# Mutating a minibinder against a Streptomyces acetyltransferase

The target is a GNAT family N-acetyltransferase from Streptomyces.

Target sequence: MDLPQPLTLRPFRPAADAPTLRSWLSGPTDLMTWAGPNFRWPLDDAQLTAYAAEPGRRTWTGVSPDGTPLGHVSLADGRLGRVLIAPGARGRGLGERLVSLAVRVGFDELDLPEIVLGVWTHNTAALRIYEKLGFRTTATLEAVETVDGTPWSVHRMRLTASDRRQ

Starting binder sequence: MLSEEEARRIIEEHRGEIRTIDDLARLAEKFGGASMVRAALEYLLDRPLSPEQRAAVRKAILRVEAFGAGDDFARSIFRELREIFPREPR

Backbone model:
Amino acid sequence: MDLPQPLTLRPFRPAADAPTLRSWLSGPTDLMTWAGPNFRWPLDDAQLTAYAAEPGRRTWTGVSPDGTPLGHVSLADGRLGRVLIAPGARGRGLGERLVSLAVRVGFDELDLPEIVLGVWTHNTAALRIYEKLGFRTTATLEAVETVDGTPWSVHRMRLTASDRRQ
Amino acid sequence: MLSEEEARRIIEEHRGEIRTIDDLARLAEKFGGASMVRAALEYLLDRPLSPEQRAAVRKAILRVEAFGAGDDFARSIFRELREIFPREPR
């Protein structure tokens, strides 16, 4: 088994990174999966610039050792979200690595008492990542959006600094 | 970046200026962030509401809990609520 390539975080730079991030999303359903109703399709640079400039929001590009963008993640007022892996890089444990790095920033650099998130109940891959990292479901919010006639529900999940420990 | 406590305090400090959904939307936009949007919506829950209005405000709080609230989403929320609250001249 090959060792995973180390993924690191750097600040998301809308002017430089937005075209790449937009290329990872193929339509409005992908956008809803990634960010819920917080963006409009088509996604554009103005929306991403405004998003990155929101007070209290930290945004990162996950990069390979050679600087290739492979993912995106955000932490805003203790909420983790906007987790996305480049389509060609999925299935390699990079999502878990990306989230783990952001969680570490939240607890170790920002001294957050807890981190919360929402995940679509049908996004089982993301749910497994969060559960593996110690997040626990605290509520299920039923039918918060309707997408192509189908109600979508969200698990709210939480990880406290004390439960993180190691 | 405003804590939930700070956001509630701001709403309370401006309580005398809040007459319409537009007033709440302006406060939420002026100070920004999901905490302000939630505080504005919670302020509405404390008011006398019809069953339809109460359900709509509770749904909006649910959506903010699920996704957080950027500026565009916040504007959409208040626009939808305006449809079910009477405008002043009616």
């Amino acid at each position: 088994m090959d060792l995973p390539q180390p993924l690191t975080l750097r600040p998301f730079r809308p002017a430089a990174d937005a075209p790449t991030l937009r290329s990872w999303l193929s339509g409005p359903t992908d956008l809803m999966t990634w960010a819920g109703p917080n963006f409009r399709w088509p996604l554009d640079d103005a929306q991403l610039t405004a998003y990155a400039a929101e007070p209290g929001r930290r945004t990162w590009t996950g990069v390979s050792p050679d600087g290739t963008p492979l993912g995106h993640v955000s932490l805003a007022d203790g909420r983790l979200g906007r987790v996305l892996i480049a389509p060609g890089a999925r299935g390699r444990g990079l999502g878990e690595r990306l989230v783990s790095l952001a969680v570490r920033v939240g607890f170790d650099e920002l001294d957050l008492p807890e981190i919360v998130l929402g995940v679509w109940t049908h996004n089982t891959a993301a749910l497994r990542i969060y559960e593996k990292l110690g997040f626990r479901t605290t509520a299920t919010l039923e039918a918060v959006e309707t997408v192509d006639g189908t109600p979508w529900s969200v698990h709210r999940m939480r990880l406290t600094a004390s439960d993180r420990r190691q | 970046m405003l804590s939930e406590e700070e956001a509630r305090r701001i709403i309370e400090e401006h309580r005398g200026e809040i007459r319409t959904i537009d007033d709440l939307a302006r406060l939420a936009e002026k100070f920004g962030g999901a905490s302000m949007v939630r505080a504005a919506l919670e302020y509405l829950l404390d008011r006398p509401l019809s069953p339809e209005q109460r359900a709509a405000v509770r749904k909006a709080i649910l959506r903010v809990e699920a996704f957080g609230a950027g500026d565009d989403f916040a504007r959409s929320i208040f626009r939808e609520l305006r449809e079910i609250f009477p405008r002043e001249p009616r």

All structures and binding effects here are computed rather than measured, and they could be mistaken.

## Leucine 62 to glutamine, arginine 63 to valine, glycine 68 to leucine

Is this candidate better, worse or the same as the starting binder? Far worse, the prediction says, with no reliable bound structure. In the starting design, the binder's Leu62 rests against the target's Leu141 and Val144, while its Arg63 forms a salt bridge with the target's Glu145. Losing that greasy contact or charge pair could matter, as could adding bulk at loop position 68. The starting design remains the baseline.

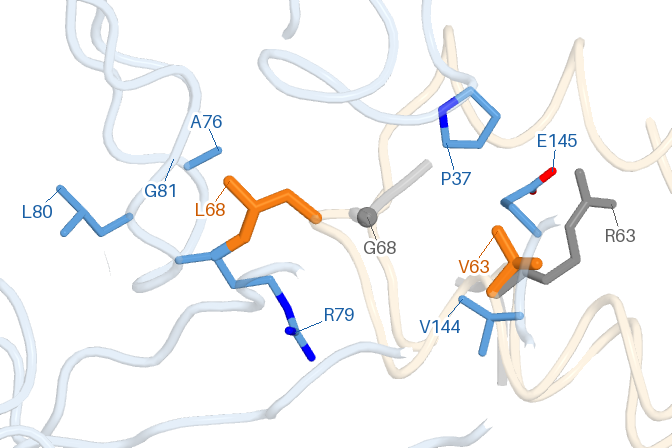
Glycine 68 to leucine and arginine 63 to valine near the target's Arg79 and Glu145, with old side chains gray, new ones orange and target residues blue. Dashes in these pictures mark polar contacts in a single prediction; a bond that most other predictions lack is treated as absent in the text.

## Lysine 59 to alanine, phenylalanine 67 to glutamine, phenylalanine 73 to lysine

What happens to binding with these mutations? It is predicted to weaken sharply, and no convincing complex emerges. Binder Phe67 normally nestles among the target's Pro37, Trp120, Val144 and their neighbors. The binder's Phe73 covers target Pro37 and Asn38, and its Lys59 touches target Val144. Making both rings polar probably sacrifices hydrophobic packing.

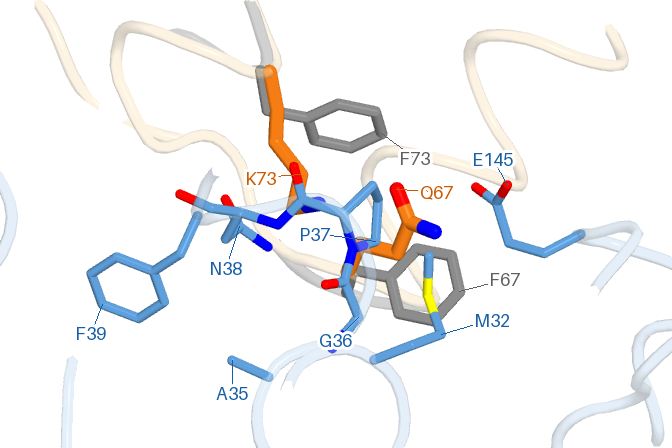
Phenylalanine 67 to glutamine and phenylalanine 73 to lysine, overlaid on the earlier pose near the target's Pro37 and Asn38.

## Aspartate 72 to tyrosine

Is the effect on affinity positive, negative or null? Positive, as modelled. At the start of helix 5, the binder gives up a salt bridge with the target's Arg40, and the new ring lies against target Asn38, Phe39 and Arg40. Broad packing seems to suit this loop better than an exposed charge pair, even though binder Asp71 now sits near the target's similarly charged Glu54. This candidate becomes the baseline.

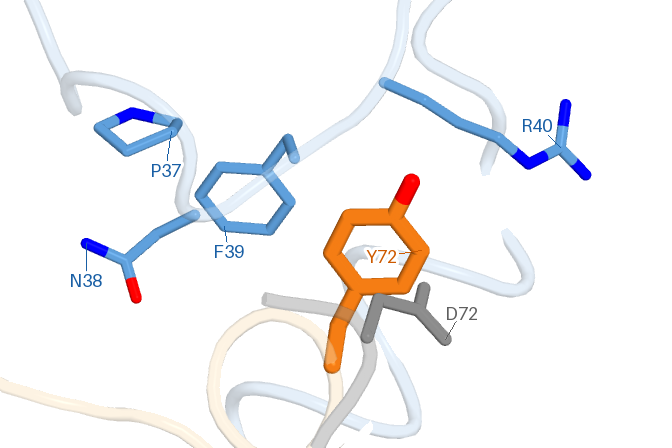
Aspartate 72 to tyrosine beside the target's Asn38, Phe39 and Arg40.

## Glycine 70 to valine, tyrosine 72 to serine, phenylalanine 73 to methionine

Are these mutations likely to hurt the interaction? Yes, they are expected to. Binder Ser72 hydrogen bonds to the target's Asn38 backbone but loses the tyrosine's packing, while Met73 keeps the old ring's partners. Binder Val70 trades a backbone hydrogen bond with target Asn38 for contact with Glu54. The salt bridge from binder Glu65 to target Arg156 also disappears, so several losses may contribute.

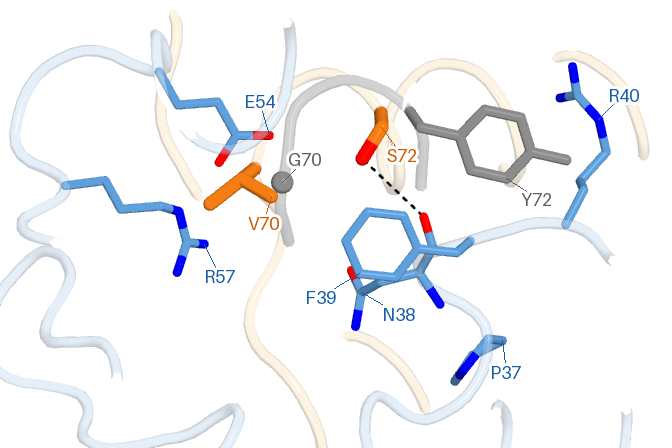
Tyrosine 72 to serine and glycine 70 to valine near the target's Asn38, Arg40 and Glu54.

## Alanine 66 to glycine

Does this mutation improve recognition of the target? No, predicted recognition worsens. This helix 4 position keeps its backbone hydrogen bond to the target's Arg79 but stops touching target Val144 and Val154. Alanine's methyl group likely fills a small hydrophobic space, and glycine may also loosen the helix.

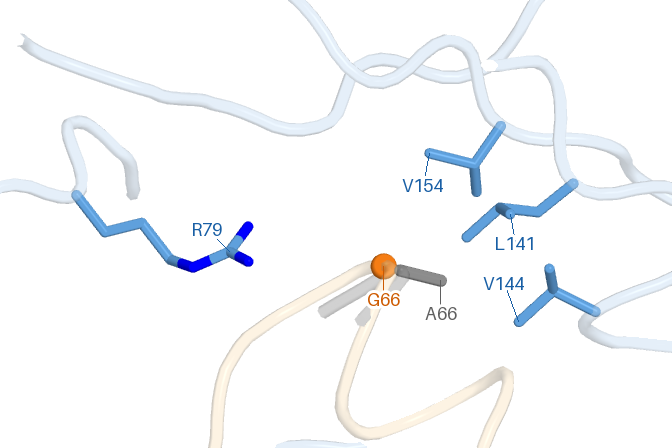
Alanine 66 to glycine among the target's Arg79, Val144 and Val154.

## Arginine 63 to aspartate, phenylalanine 67 to leucine, aspartate 71 to glycine

How does this candidate compare with the baseline? It is predicted to be far worse, with no dependable binding pose. Binder Asp63 would put a negative charge where arginine paired with the target's Glu145, a plausible source of repulsion. The binder also loses its ring at 67 and gains flexibility at 71, whose backbone bonded to target Glu54. The three effects cannot be separated here.

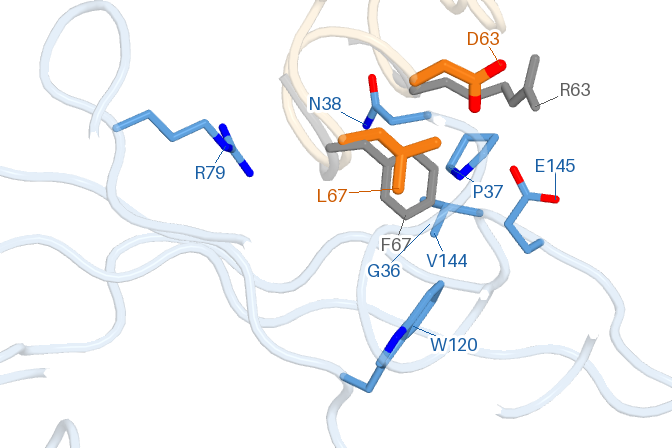
Phenylalanine 67 to leucine and arginine 63 to aspartate, overlaid on the earlier pose near the target's Trp120 and Glu145.

## Leucine 62 to phenylalanine, glutamate 65 to serine, alanine 69 to glycine

What do these mutations do to binding? It gets weaker in the model. Binder Ser65 keeps the backbone hydrogen bond to the target's Arg79 but cannot replace glutamate's salt bridge with Arg156. Binder Phe62 touches target Leu141 but misses Val144, and Gly69 loses a faint contact with target Asn38. A looser hold on the target's strands is a reasonable explanation.

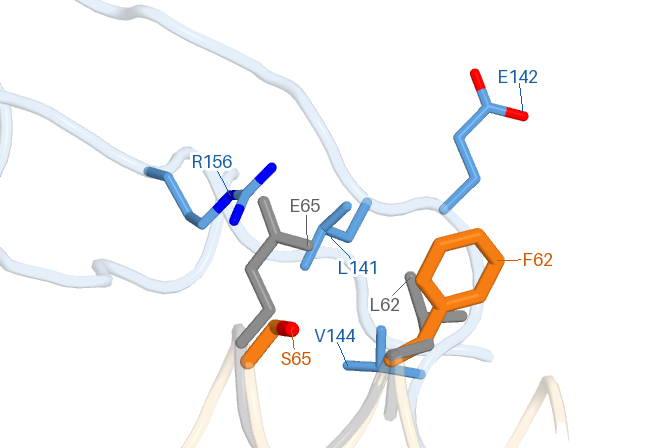
Glutamate 65 to serine and leucine 62 to phenylalanine near the target's Leu141, Val144 and Arg156.

## Methionine 1 to alanine, leucine 62 to phenylalanine, phenylalanine 67 to glutamine

Which way does affinity move with this set? Steeply down, by prediction, and the binder finds no credible pose. Its Met1 had touched the target's Asp77, and its Leu62 had packed on target Leu141 and Val144. Glutamine again occupies the largely hydrophobic site of binder Phe67, making it a suspect, though it is not tested alone.

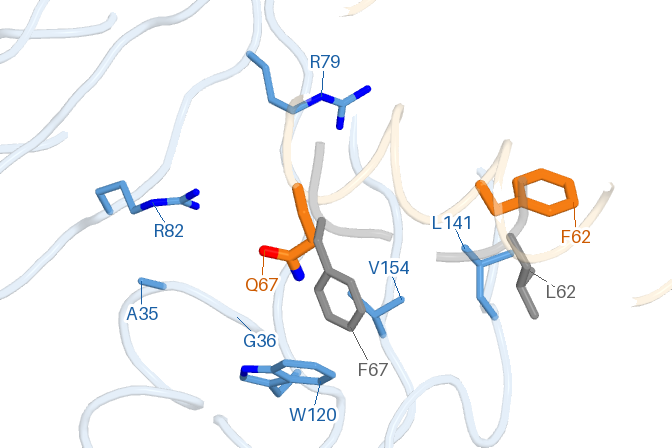
Phenylalanine 67 to glutamine and leucine 62 to phenylalanine near the target's Trp120, Leu141 and Val154.

## Threonine 20 to serine, alanine 34 to serine, phenylalanine 67 to leucine

Is this trio likely to harm the interaction? No, it is predicted to help, and it becomes the baseline. Binder Leu67 retains the target's Pro37, Trp120, Val144 and Glu145 as partners while letting go of Gly36 and Val154. The binder's Ala66 now reaches target Leu141, and the backbone bond to target Asn38 shifts from binder position 67 to Gly68.

The smaller hydrophobe may let the helix settle differently, but the serines could contribute too: binder Ser34 grazes target Asp77, while Ser20 makes no lasting contact. Leucine's earlier poor showing may reflect its companion mutations.

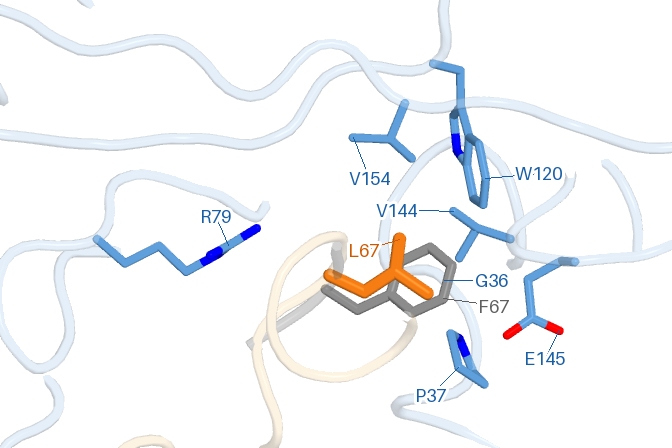
Phenylalanine 67 to leucine among the target's Pro37, Trp120, Val144 and Glu145.

## Leucine 62 to tyrosine, arginine 63 to phenylalanine, glycine 70 to glutamine

Does this candidate recognize the target better? No, it is predicted to do far worse, and its placement is unreliable. Binder Phe63 cannot form arginine's salt bridge with the target's Glu145, and Tyr62 may fit poorly against target Leu141 and Val144. Binder Gln70 adds bulk where glycine's backbone bonded to target Asn38.

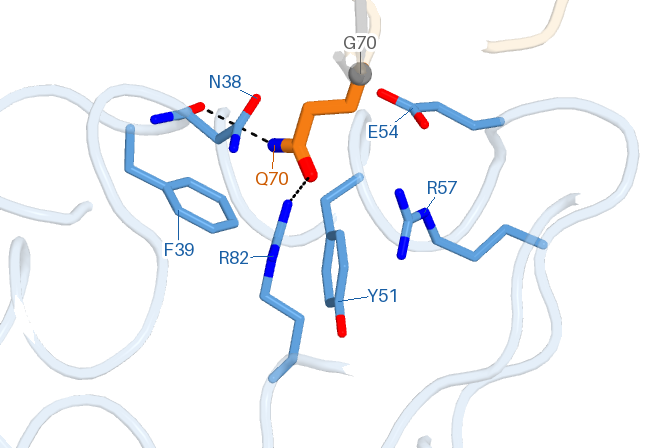
Glycine 70 to glutamine near the target's Asn38, Tyr51 and Glu54.

## Alanine 69 to glutamine, glycine 70 to leucine, aspartate 71 to arginine

Is this one better, worse or level with the baseline? Far worse, as computed. Binder Leu70 gains packing against the target's Asn38, Phe39, Tyr51 and Glu54, but the backbone bonds from binder positions 68 and 70 to target Asn38 vanish. The binder's Arg71 keeps a backbone bond to target Glu54 without forming a salt bridge, and its Gln69 only brushes the surface. The added packing apparently cannot make up for a disturbed loop.

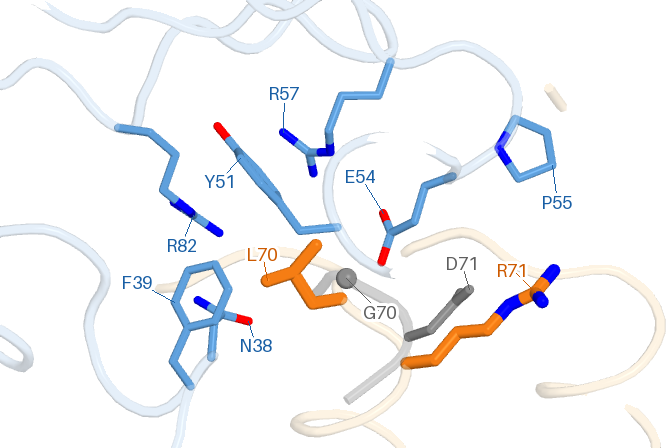
Glycine 70 to leucine and aspartate 71 to arginine near the target's Asn38, Phe39 and Glu54.

## Alanine 56 to leucine, alanine 60 to histidine, aspartate 71 to serine

What happens to binding this time? It is predicted to improve, giving a new baseline. Binder Ser71 preserves the backbone hydrogen bond and packing with the target's Glu54 while removing the neighboring negative charge. Relief of repulsion is a natural reading. The binder's Leu56 and His60 make no steady target contact, but indirect effects on helix 4 remain possible.

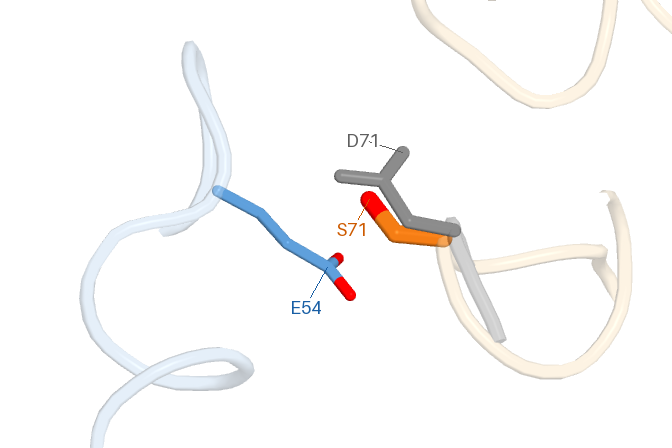
Aspartate 71 to serine beside the target's Glu54.

## Leucine 67 to alanine

Is the effect of this mutation positive, negative or null? Strongly negative in the prediction, which yields no trustworthy complex. Binder Leu67 packed against the target's Pro37, Trp120, Val144 and Glu145, and alanine is probably too short to span them. This single change marks position 67 as a likely anchor.

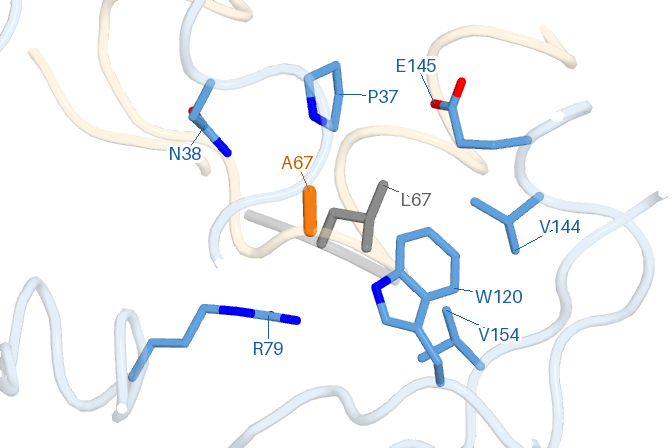
Leucine 67 to alanine, overlaid on the earlier pose among the target's Pro37, Trp120 and Val144.

## Methionine 1 to histidine, arginine 63 to lysine, phenylalanine 73 to asparagine

Should we expect these mutations to hurt? Yes, predicted binding suffers badly. Binder Lys63 preserves the salt bridge with the target's Glu145, and His1 keeps target Asp77 but loses Leu112. Binder Asn73 still touches target Asn38 but leaves Pro37, and the binder's Gly68 loses its backbone bond to Asn38. Lost hydrophobic contact may be responsible.

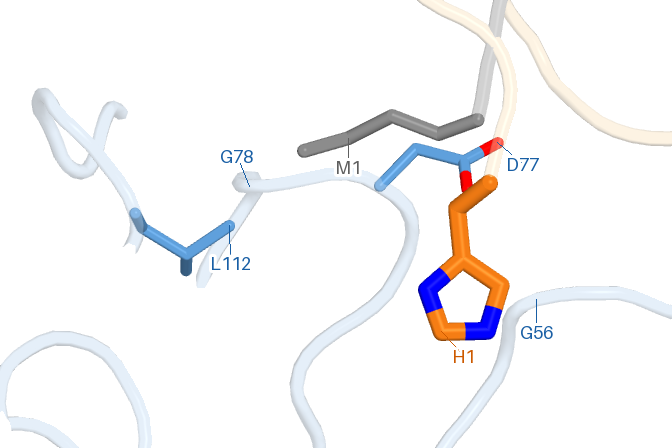
Methionine 1 to histidine near the target's Asp77 and Leu112.

## Phenylalanine 73 to asparagine

Does this mutation on its own improve recognition? No, modelled recognition is far worse. Binder position 73 again loses the target's Pro37, while binder Gly68 loses its bond to target Asn38 and Leu67 no longer touches target Glu145. The ring seems both to cover the proline and to steady the neighboring contacts. Its loss could be enough to explain the previous candidate.

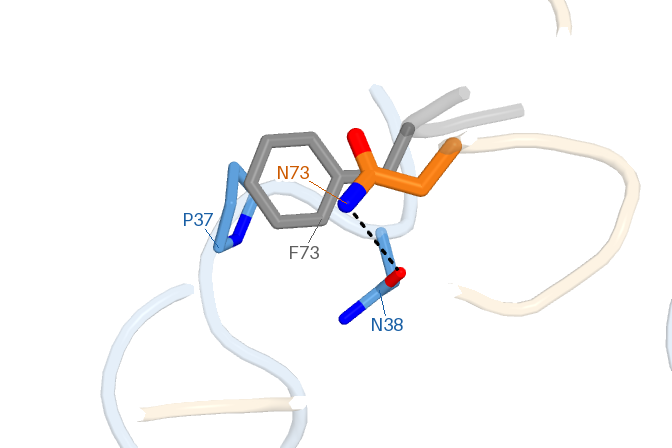
Phenylalanine 73 to asparagine beside the target's Pro37 and Asn38.

## Glycine 70 to histidine

Is this candidate better, worse or the same? Worse, according to the prediction. Binder His70 keeps the backbone bond to the target's Asn38 and packs against target Glu54, but binder Ser71 loses its own packing there. Together with the earlier substitutions at 70, this suggests the loop benefits from glycine's small size or backbone freedom.

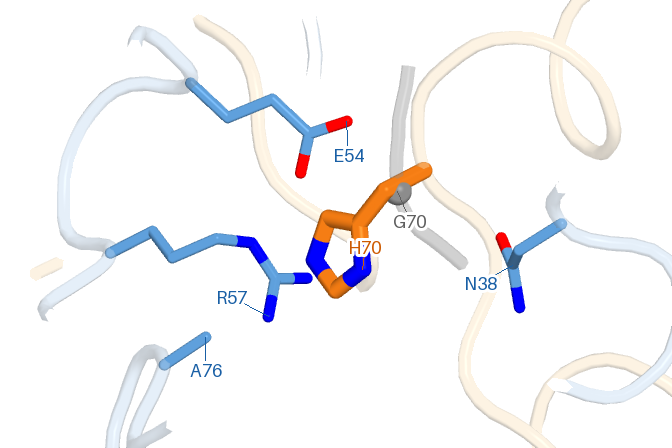
Glycine 70 to histidine near the target's Asn38 and Glu54.

## What this target wants from a binder

The best design is the baseline that introduced Leu56, His60 and Ser71, and it also carries Ser20, Ser34, Leu67 and Tyr72. It is predicted to bind far better than the starting design, with a confidently modelled interface.

Final binder sequence: MLSEEEARRIIEEHRGEIRSIDDLARLAEKFGGSSMVRAALEYLLDRPLSPEQRALVRKHILRVEALGAGSYFARSIFRELREIFPREPR

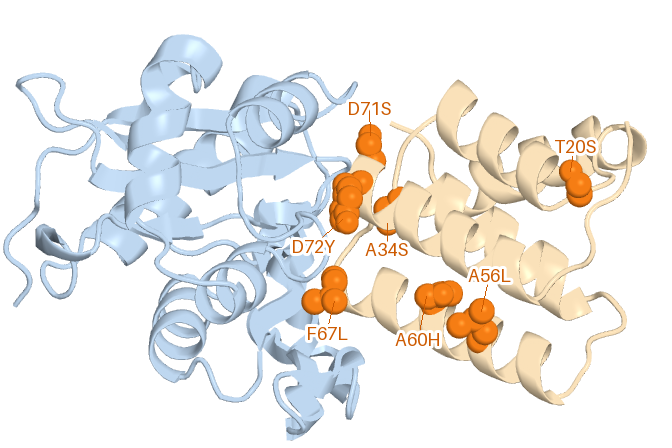
The final complex, with the target pale blue, the binder pale orange and side chains that differ from the start as orange spheres.

On the binder's helix 4, the predictions favor a substantial hydrophobe at 67, leucine or phenylalanine, against the target's Pro37, Trp120 and Val144. They also favor alanine over glycine at 66. Binder Leu62, Arg63 and Glu65 look worth keeping for the target's Leu141 and Val144 patch, Glu145 and Arg156 respectively, although none is tested alone.

In the binder's following loop and helix 5, they favor glycines at 68 and 70, whose backbones bond to target Asn38, and aromatic rings at 72 and 73 over the target loop from Pro37 to Arg40. A small neutral residue at binder position 71 appears to suit target Glu54.

The predictions argue against small or polar replacements at binder positions 67 and 73, bulk at 70, and negative charges facing the target's Glu54 or Glu145.